Designing a minibinder against a PWHR motif protein

The binder covered a surface of short helices and glycine-containing loops, where exposed backbone lay among tyrosine, leucine and arginine side chains. This surface belonged to the target, the methylated DNA–protein cysteine S-methyltransferase-related PWHR motif protein from Geotalea.

Target sequence: MKSPNNYSHIYSIVACIPNGRVATYGQIARLAGIPGGARLVGYALSVLADRSIPWHRVVNARGEISPRSGSVTAGDVQRLRLEEEGVQFDRQGRIVLSRYQWRQQHGARQIA

Starting binder, 69 residues: QPRLSRAERRARERFMEREIRRRGNPEALELFQYAKEHPEDAAADDEEGVEAGELTDAEFQFLLAILAQ

Folding the sequences together gives this model.
Amino acid sequence: MKSPNNYSHIYSIVACIPNGRVATYGQIARLAGIPGGARLVGYALSVLADRSIPWHRVVNARGEISPRSGSVTAGDVQRLRLEEEGVQFDRQGRIVLSRYQWRQQHGARQIA
Amino acid sequence: QPRLSRAERRARERFMEREIRRRGNPEALELFQYAKEHPEDAAADDEEGVEAGELTDAEFQFLLAILAQ
Repeated sequence: MKSPNNYSHIYSIVACIPNGRVATYGQIARLAGIPGGARLVGYALSVLADRSIPWHRVVNARGEISPRSGSVTAGDVQRLRLEEEGVQFDRQGRIVLSRYQWRQQHGARQIA
Repeated sequence: QPRLSRAERRARERFMEREIRRRGNPEALELFQYAKEHPEDAAADDEEGVEAGELTDAEFQFLLAILAQ
């Protein structure tokens, strides 16, 4: 049974991120109509039950994935999945957002 | 929309924490704690002037909505 707290809109936007592209938490928040809600997006993904949603394509504003701790963690899975999609990490473990960030088509939903 | 002062932002955060604890809402508590534990993942992306660990307007309103359920 779904929670009434509207995470489904966030998940539907994340589901639209193309293979081989990434989006930032803040970008998803703006598309969801909640500018300033990047950590709401992060929380929604942390409690995500439907693993078919491409949570691995969401990264922070520096192009970084979750800090590594405890090794084979969600961060390790995230990097591997992105590399399988052709996303390259630089020597600092960052993704070059100008190259990989999802660009919505013109007329994308308005972000307040 | 006038910007809240730093003192005002801190006061509403203390208010939110008290309300979450008074109501005993586990989802609101988890979200509140998550925001505090991930200050740099979100604040750097969009909000000028918001310090790490402070609730944004969107977070505050979302928590209020959870508590109103």

All structures and outcomes here were computed rather than measured, and may not reflect real binding.

Round 1 tried Ala35Arg + Asp41Tyr. Ala35, in binder helix 2, lay against target Arg39 and hydrogen-bonded to it through its backbone; loop residue Asp41 grazed target Tyr25 and Asn60. The pair probably left predicted binding about as tight, and was dropped. Tyr41 gained packing against target Tyr25, Arg39 and Ser66, but Arg35 put positive charge beside Arg39, perhaps cancelling a benefit.

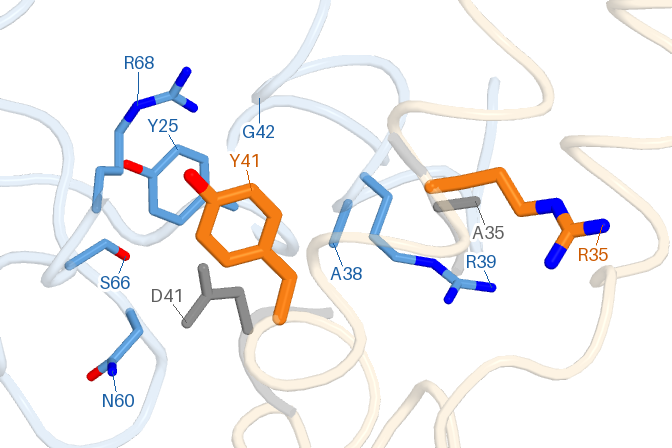
Ala35Arg + Asp41Tyr near target Tyr25 and Arg39, with old side chains gray, new ones orange and target residues blue. Each close-up shows one of several predicted models, with close polar atoms joined by dashes; the text counts only contacts that most of the models share.

Round 2, Ala35Tyr + Glu47Tyr, changed the same alanine and a loop glutamate without lasting target contact. With these edits, predicted binding went down sharply. No reliable pose emerged; possibly a ring was too bulky at position 35.

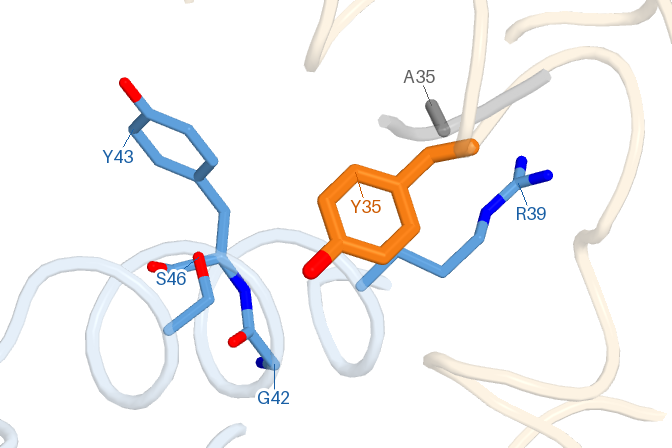
Ala35Tyr, overlaid on the earlier pose, near target Arg39 and Tyr43.

Round 3 made Leu31Ile in helix 2, where leucine touched target Leu40 and Tyr43. The edit was predicted to improve binding and was kept. Ile31 touched only Tyr43, while binder Asp45 gained contact with target Ala38. The differently branched side chain may have reseated the helix, though the contacts alone did not explain the gain.

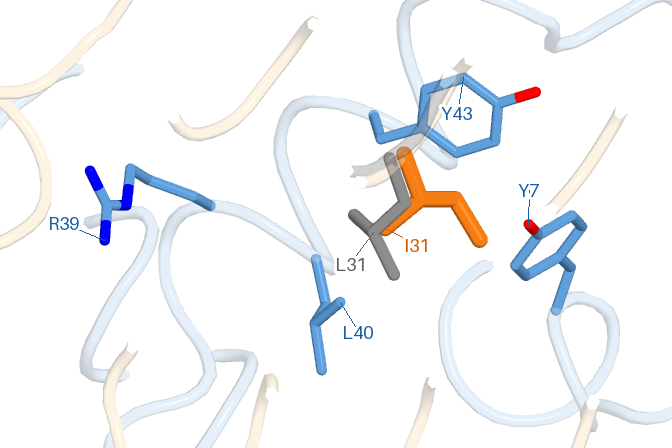
Leu31Ile near target Leu40 and Tyr43.

Round 4 made Ala44Asp, at a loop position that brushed target Ala61. In the model, the binder appeared no better or worse, so alanine stayed. Asp44 met target Asn60 and hydrogen-bonded to Ala61's backbone, perhaps only repaying the cost of shedding water.

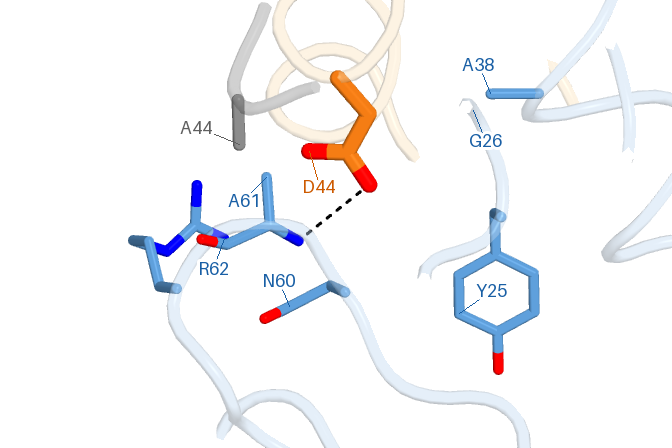
Ala44Asp near target Asn60 and Ala61.

Round 5 tried Glu27Arg + Asp45Tyr + Glu59Gly + Phe62Ile. Glu27 hydrogen-bonded to target Asn5 and Tyr7, and Asp45 to target Gly26's backbone. In helix 3, Glu59 formed a salt bridge with target Arg39, and Phe62 covered target Asn5, Tyr7 and Leu40. The predicted call was far worse. No dependable pose remained, plausibly because three interacting acids and an aromatic ring vanished together.

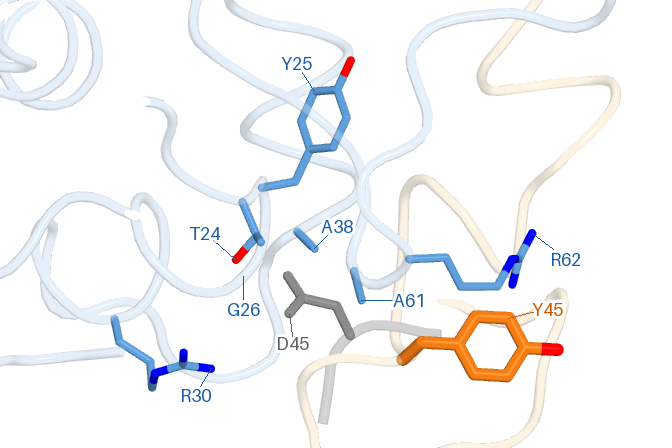
Asp45Tyr near target Gly26, Arg30 and Ala38.

Round 6 combined Ala35Trp + His38Phe + Asp41Leu + Phe62Asp. The first three positions bordered target Arg39, His38 only lightly, while Phe62 covered the Leu40 patch. The variant was expected to associate less readily than the best design so far. The binder shifted, with Trp35 reaching target Tyr25 and Tyr43, Phe38 meeting target Pro67, and Asp62 bonding to target Ser3 but leaving Leu40. Added bulk and lost hydrophobic contact may both have contributed.

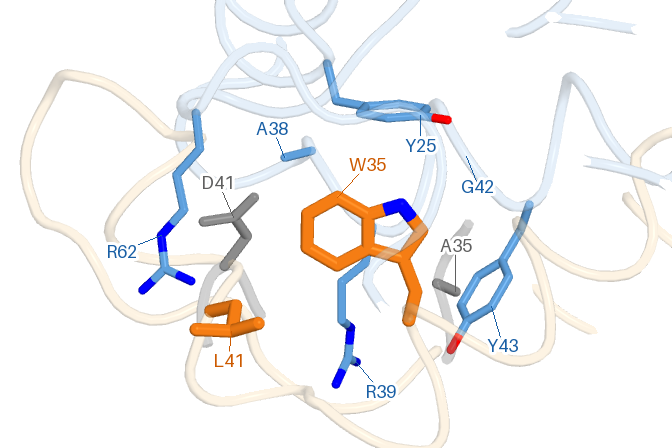
Ala35Trp + Asp41Leu near target Tyr25, Arg39 and Arg62, with the old binder overlaid on the new pose.

Round 7 tried Tyr34His + Asp41Tyr. Tyr34, in helix 2, rested on target Arg39, Gly42 and Tyr43 and hydrogen-bonded to Gly42's backbone; Asp41 touched Arg39. The pair left predicted binding tighter and was carried forward. His34 retained Gly42 and Tyr43 without the hydrogen bond, and Tyr41 spread over target Tyr25, Arg39 and Gly42. That broader loop contact may have helped.

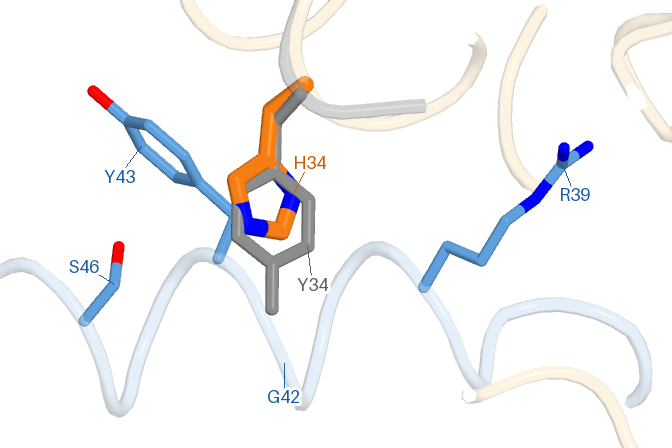
Tyr34His near target Gly42 and Tyr43.

Round 8, His34Tyr + Tyr41Leu, replaced both new rings beside target Gly42. With these edits, predicted binding roughly stayed put, and neither was kept. Tyr34 recovered its hydrogen bond, and Leu41 still reached target Tyr25 and Arg39, suggesting that position 41 did not require a ring.

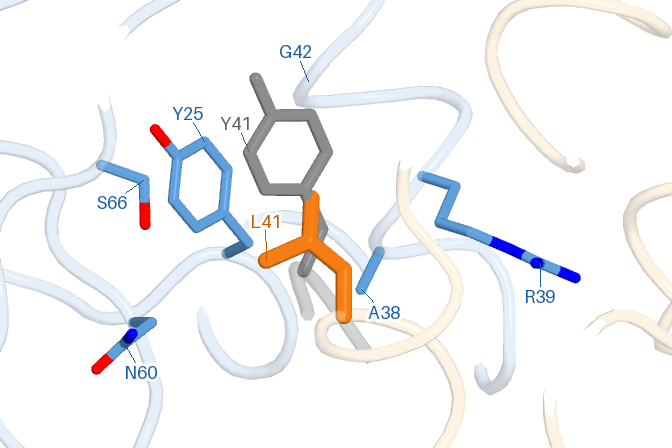
Tyr41Leu near target Tyr25 and Arg39.

Round 9 made Glu30Arg in helix 2, where glutamate leaned on and hydrogen-bonded to target Tyr43. It probably made no difference to predicted binding and was dropped. Arginine reproduced both interactions, so the sign of the charge seemed unimportant here.

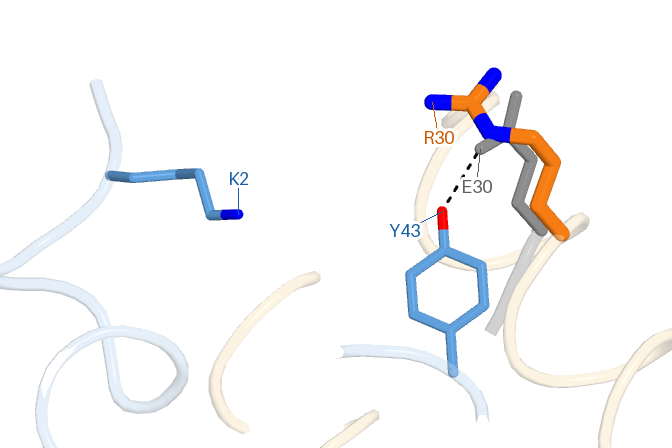
Glu30Arg near target Lys2 and Tyr43.

Round 10 tried Glu30Phe + Tyr41Asn + Ala44Asp + Ala58Met. Glu30 met target Tyr43, Tyr41 covered the Tyr25 patch, Ala44 had no lasting partner, and Ala58 in helix 3 touched target Gly36. In the model, the binder appeared better at binding, and it became the best design so far. Met58 stretched along target Ile34, Pro35, Gly36 and Gly37. Phe30, Asn41 and Asp44 touched target Tyr43, Tyr25 and Ala61 respectively, and binder Glu40's backbone bonded to target Asn60. Extra nonpolar burial was a plausible reason, but no single edit could be credited.

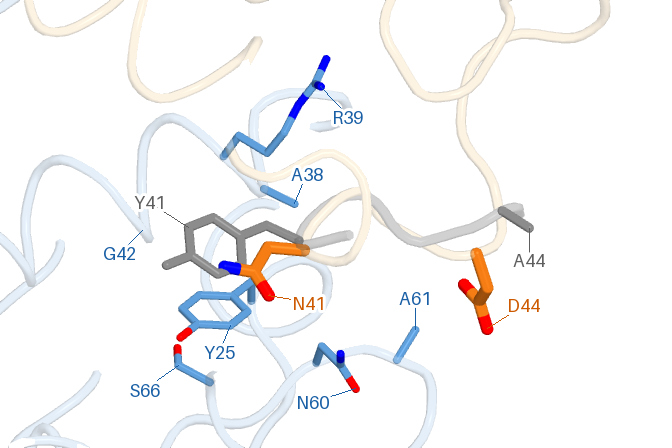
Tyr41Asn + Ala44Asp near target Tyr25, Asn60 and Ala61.

Round 11, Ala35Leu + Asn41Leu, changed residues touching target Arg39 and Tyr25 respectively. The pair left predicted binding less tight. Leu35 preserved alanine's contacts and Leu41 added Arg39, but binder Glu40 lost its bond to target Asn60. Despite new hydrogen bonds elsewhere, the loop may have sat less comfortably.

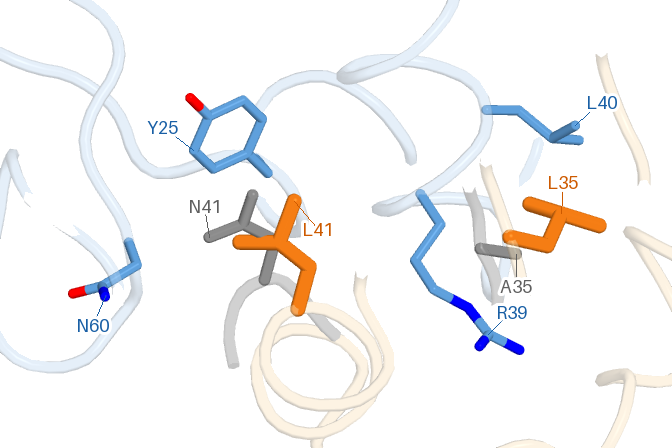
Ala35Leu + Asn41Leu near target Tyr25 and Arg39.

Round 12 tried His34Ile + Glu40Met + Asn41Leu + Leu55Val. His34 lay on target Gly42 and Tyr43, Glu40 and Asn41 met target Asn60 and Tyr25, and loop residue Leu55 skimmed target Arg39. With these edits, predicted binding fell steeply. There was no trustworthy pose, so contacts could not explain the loss.

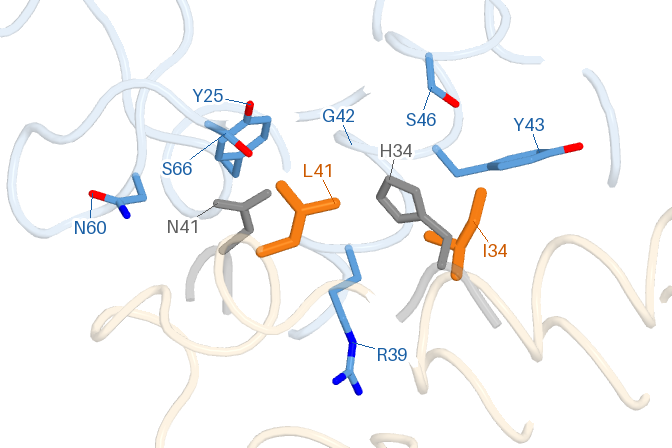
His34Ile + Asn41Leu near target Tyr25, Gly42 and Tyr43.

Round 13 combined His34Tyr + Ala35Phe + Asn41Glu + Ala65Ser. The first three touched target Tyr43, Arg39 and Tyr25 respectively, and Ala65 in helix 3 touched target Pro4. The edits were predicted to impair binding greatly. The binder moved, bringing Tyr34 to target Asn60 and Phe35 to Tyr25, while Ser65 left Pro4. Again, a ring at position 35 may have displaced it.

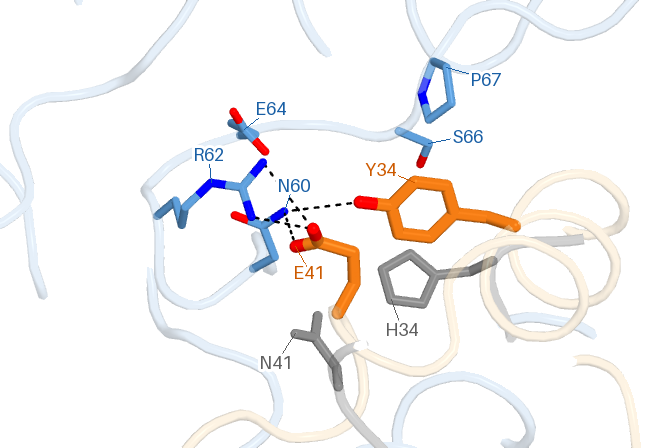
His34Tyr + Asn41Glu near target Asn60 and Arg62, with the old binder overlaid on the new pose.

Round 14 tried Glu27Asp + Pro39Leu + Ala42Gly + Leu55Tyr. Glu27 hydrogen-bonded to target Asn5 and Tyr7, while the three loop residues grazed target Arg39. In the model, the binder appeared far worse and could not be placed reliably. A shorter acid might have missed its partners, and losing proline while adding glycine might have loosened the loop.

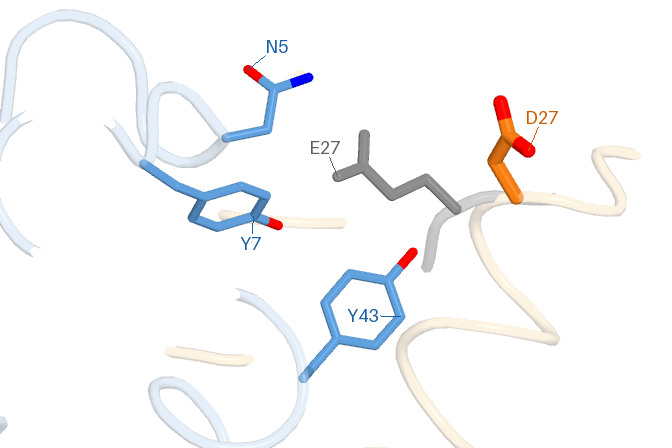
Glu27Asp, overlaid on the earlier pose, near target Asn5 and Tyr7.

Round 15 made His34Tyr alone, over target Gly42 and Tyr43. It probably left predicted binding just as tight, and histidine stayed. Tyrosine added contact with target Arg39. The rings seemed interchangeable, hinting that round 7 owed more to replacing Asp41.

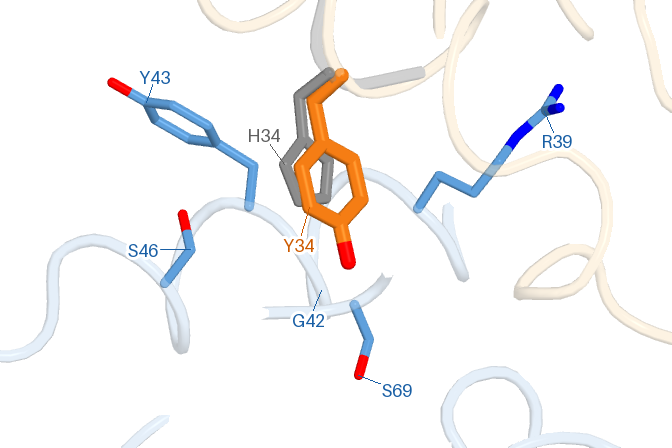
His34Tyr near target Arg39, Gly42 and Tyr43.

Round 16 tried Glu13Arg + Ala35Trp + Glu40Asp + Met58Ala. Glu13 in helix 1 had no stable target contact; the others met target Arg39, Asn60 and the Ile34–Gly37 loop respectively. With these edits, predicted binding dropped markedly. Ala58 retained only Gly36, Asp40 traded Asn60 for target Pro67, and Trp35 reached target Leu40 as binder Glu59 left it. Binder Glu27 also lost its bond to target Tyr7. Crowding and reduced coverage were both plausible causes.

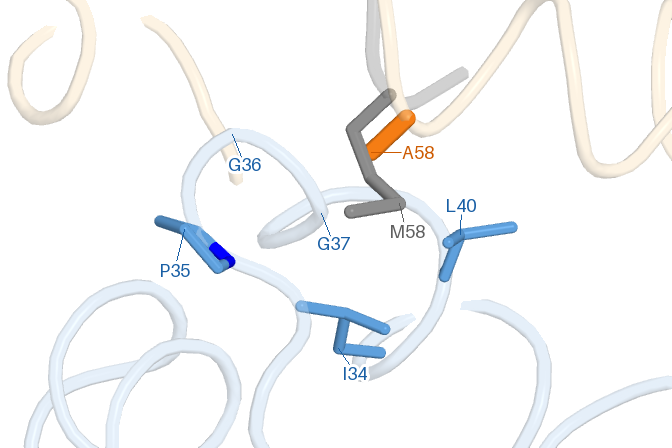
Met58Ala near target Ile34, Pro35, Gly36 and Gly37.

Round 17 combined Asn41Pro + Ala52Leu + Leu55Arg + Met58Gln. Asn41 touched target Tyr25, Ala52 had no regular partner, Leu55 brushed target Arg39, and Met58 covered the target's Ile34–Gly37 loop. The predicted call was far worse. Without a credible pose, a kinked loop, charge repulsion and weaker nonpolar packing remained guesses.

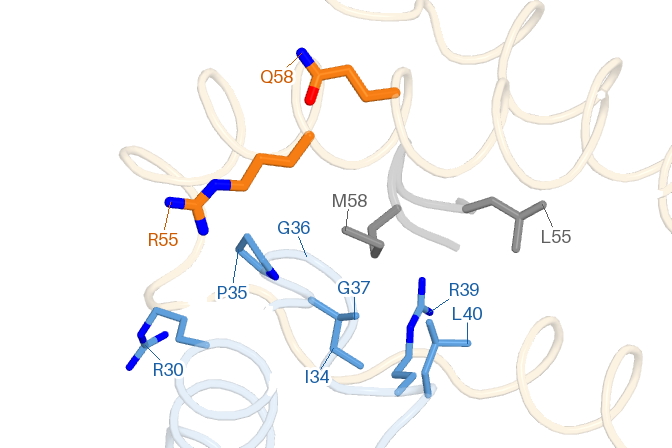
Leu55Arg + Met58Gln, overlaid on the earlier pose, near target Pro35, Gly36 and Arg39.

The overall best design came from round 10 and was predicted to bind far better than the start. It carried Glu30Phe + Leu31Ile + Tyr34His + Asp41Asn + Ala44Asp + Ala58Met.

Final binder: QPRLSRAERRARERFMEREIRRRGNPEALFIFQHAKEHPENAADDDEEGVEAGELTDMEFQFLLAILAQ

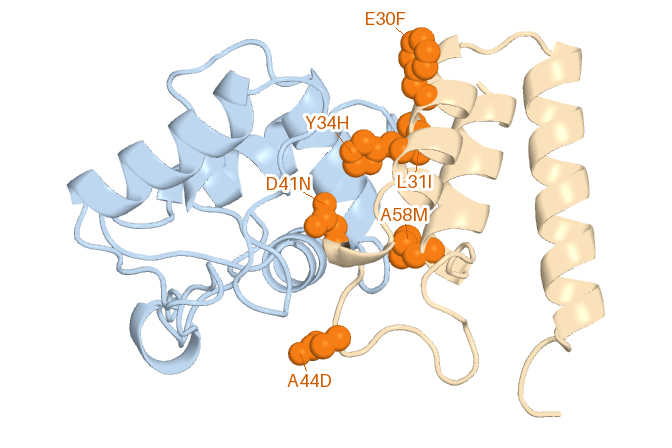
The final complex, with the target pale blue, the binder pale orange and side chains changed from the start as orange spheres.

The predictions favored a binder that covered target Tyr43 with Phe30, Ile31 and either histidine or tyrosine at position 34. Of these, only Ile31 showed a benefit alone. Helix 3 supplied nonpolar side chains, Met58 along the target's Ile34–Gly37 loop and Phe62 against target Pro4 and Leu40. Target Arg39 was held by a salt bridge from binder Glu59 and by the backbones of Ala35 and Glu54. Other binder acids had suitable partners, Glu27 with target Asn5 and Tyr7, and Asp45 with target Arg30. In the loop, the favored designs placed an uncharged residue at position 41 against target Tyr25, and the best also bonded Glu40's backbone to target Asn60.

The predictions also favored keeping position 35 small: every variant with leucine or an aromatic ring there fared worse, although none isolated that edit and arginine was tolerated alongside Tyr41. They disfavored combinations that stripped the interacting acids, replaced Met58 or Phe62, or rewrote several loop residues including Leu55.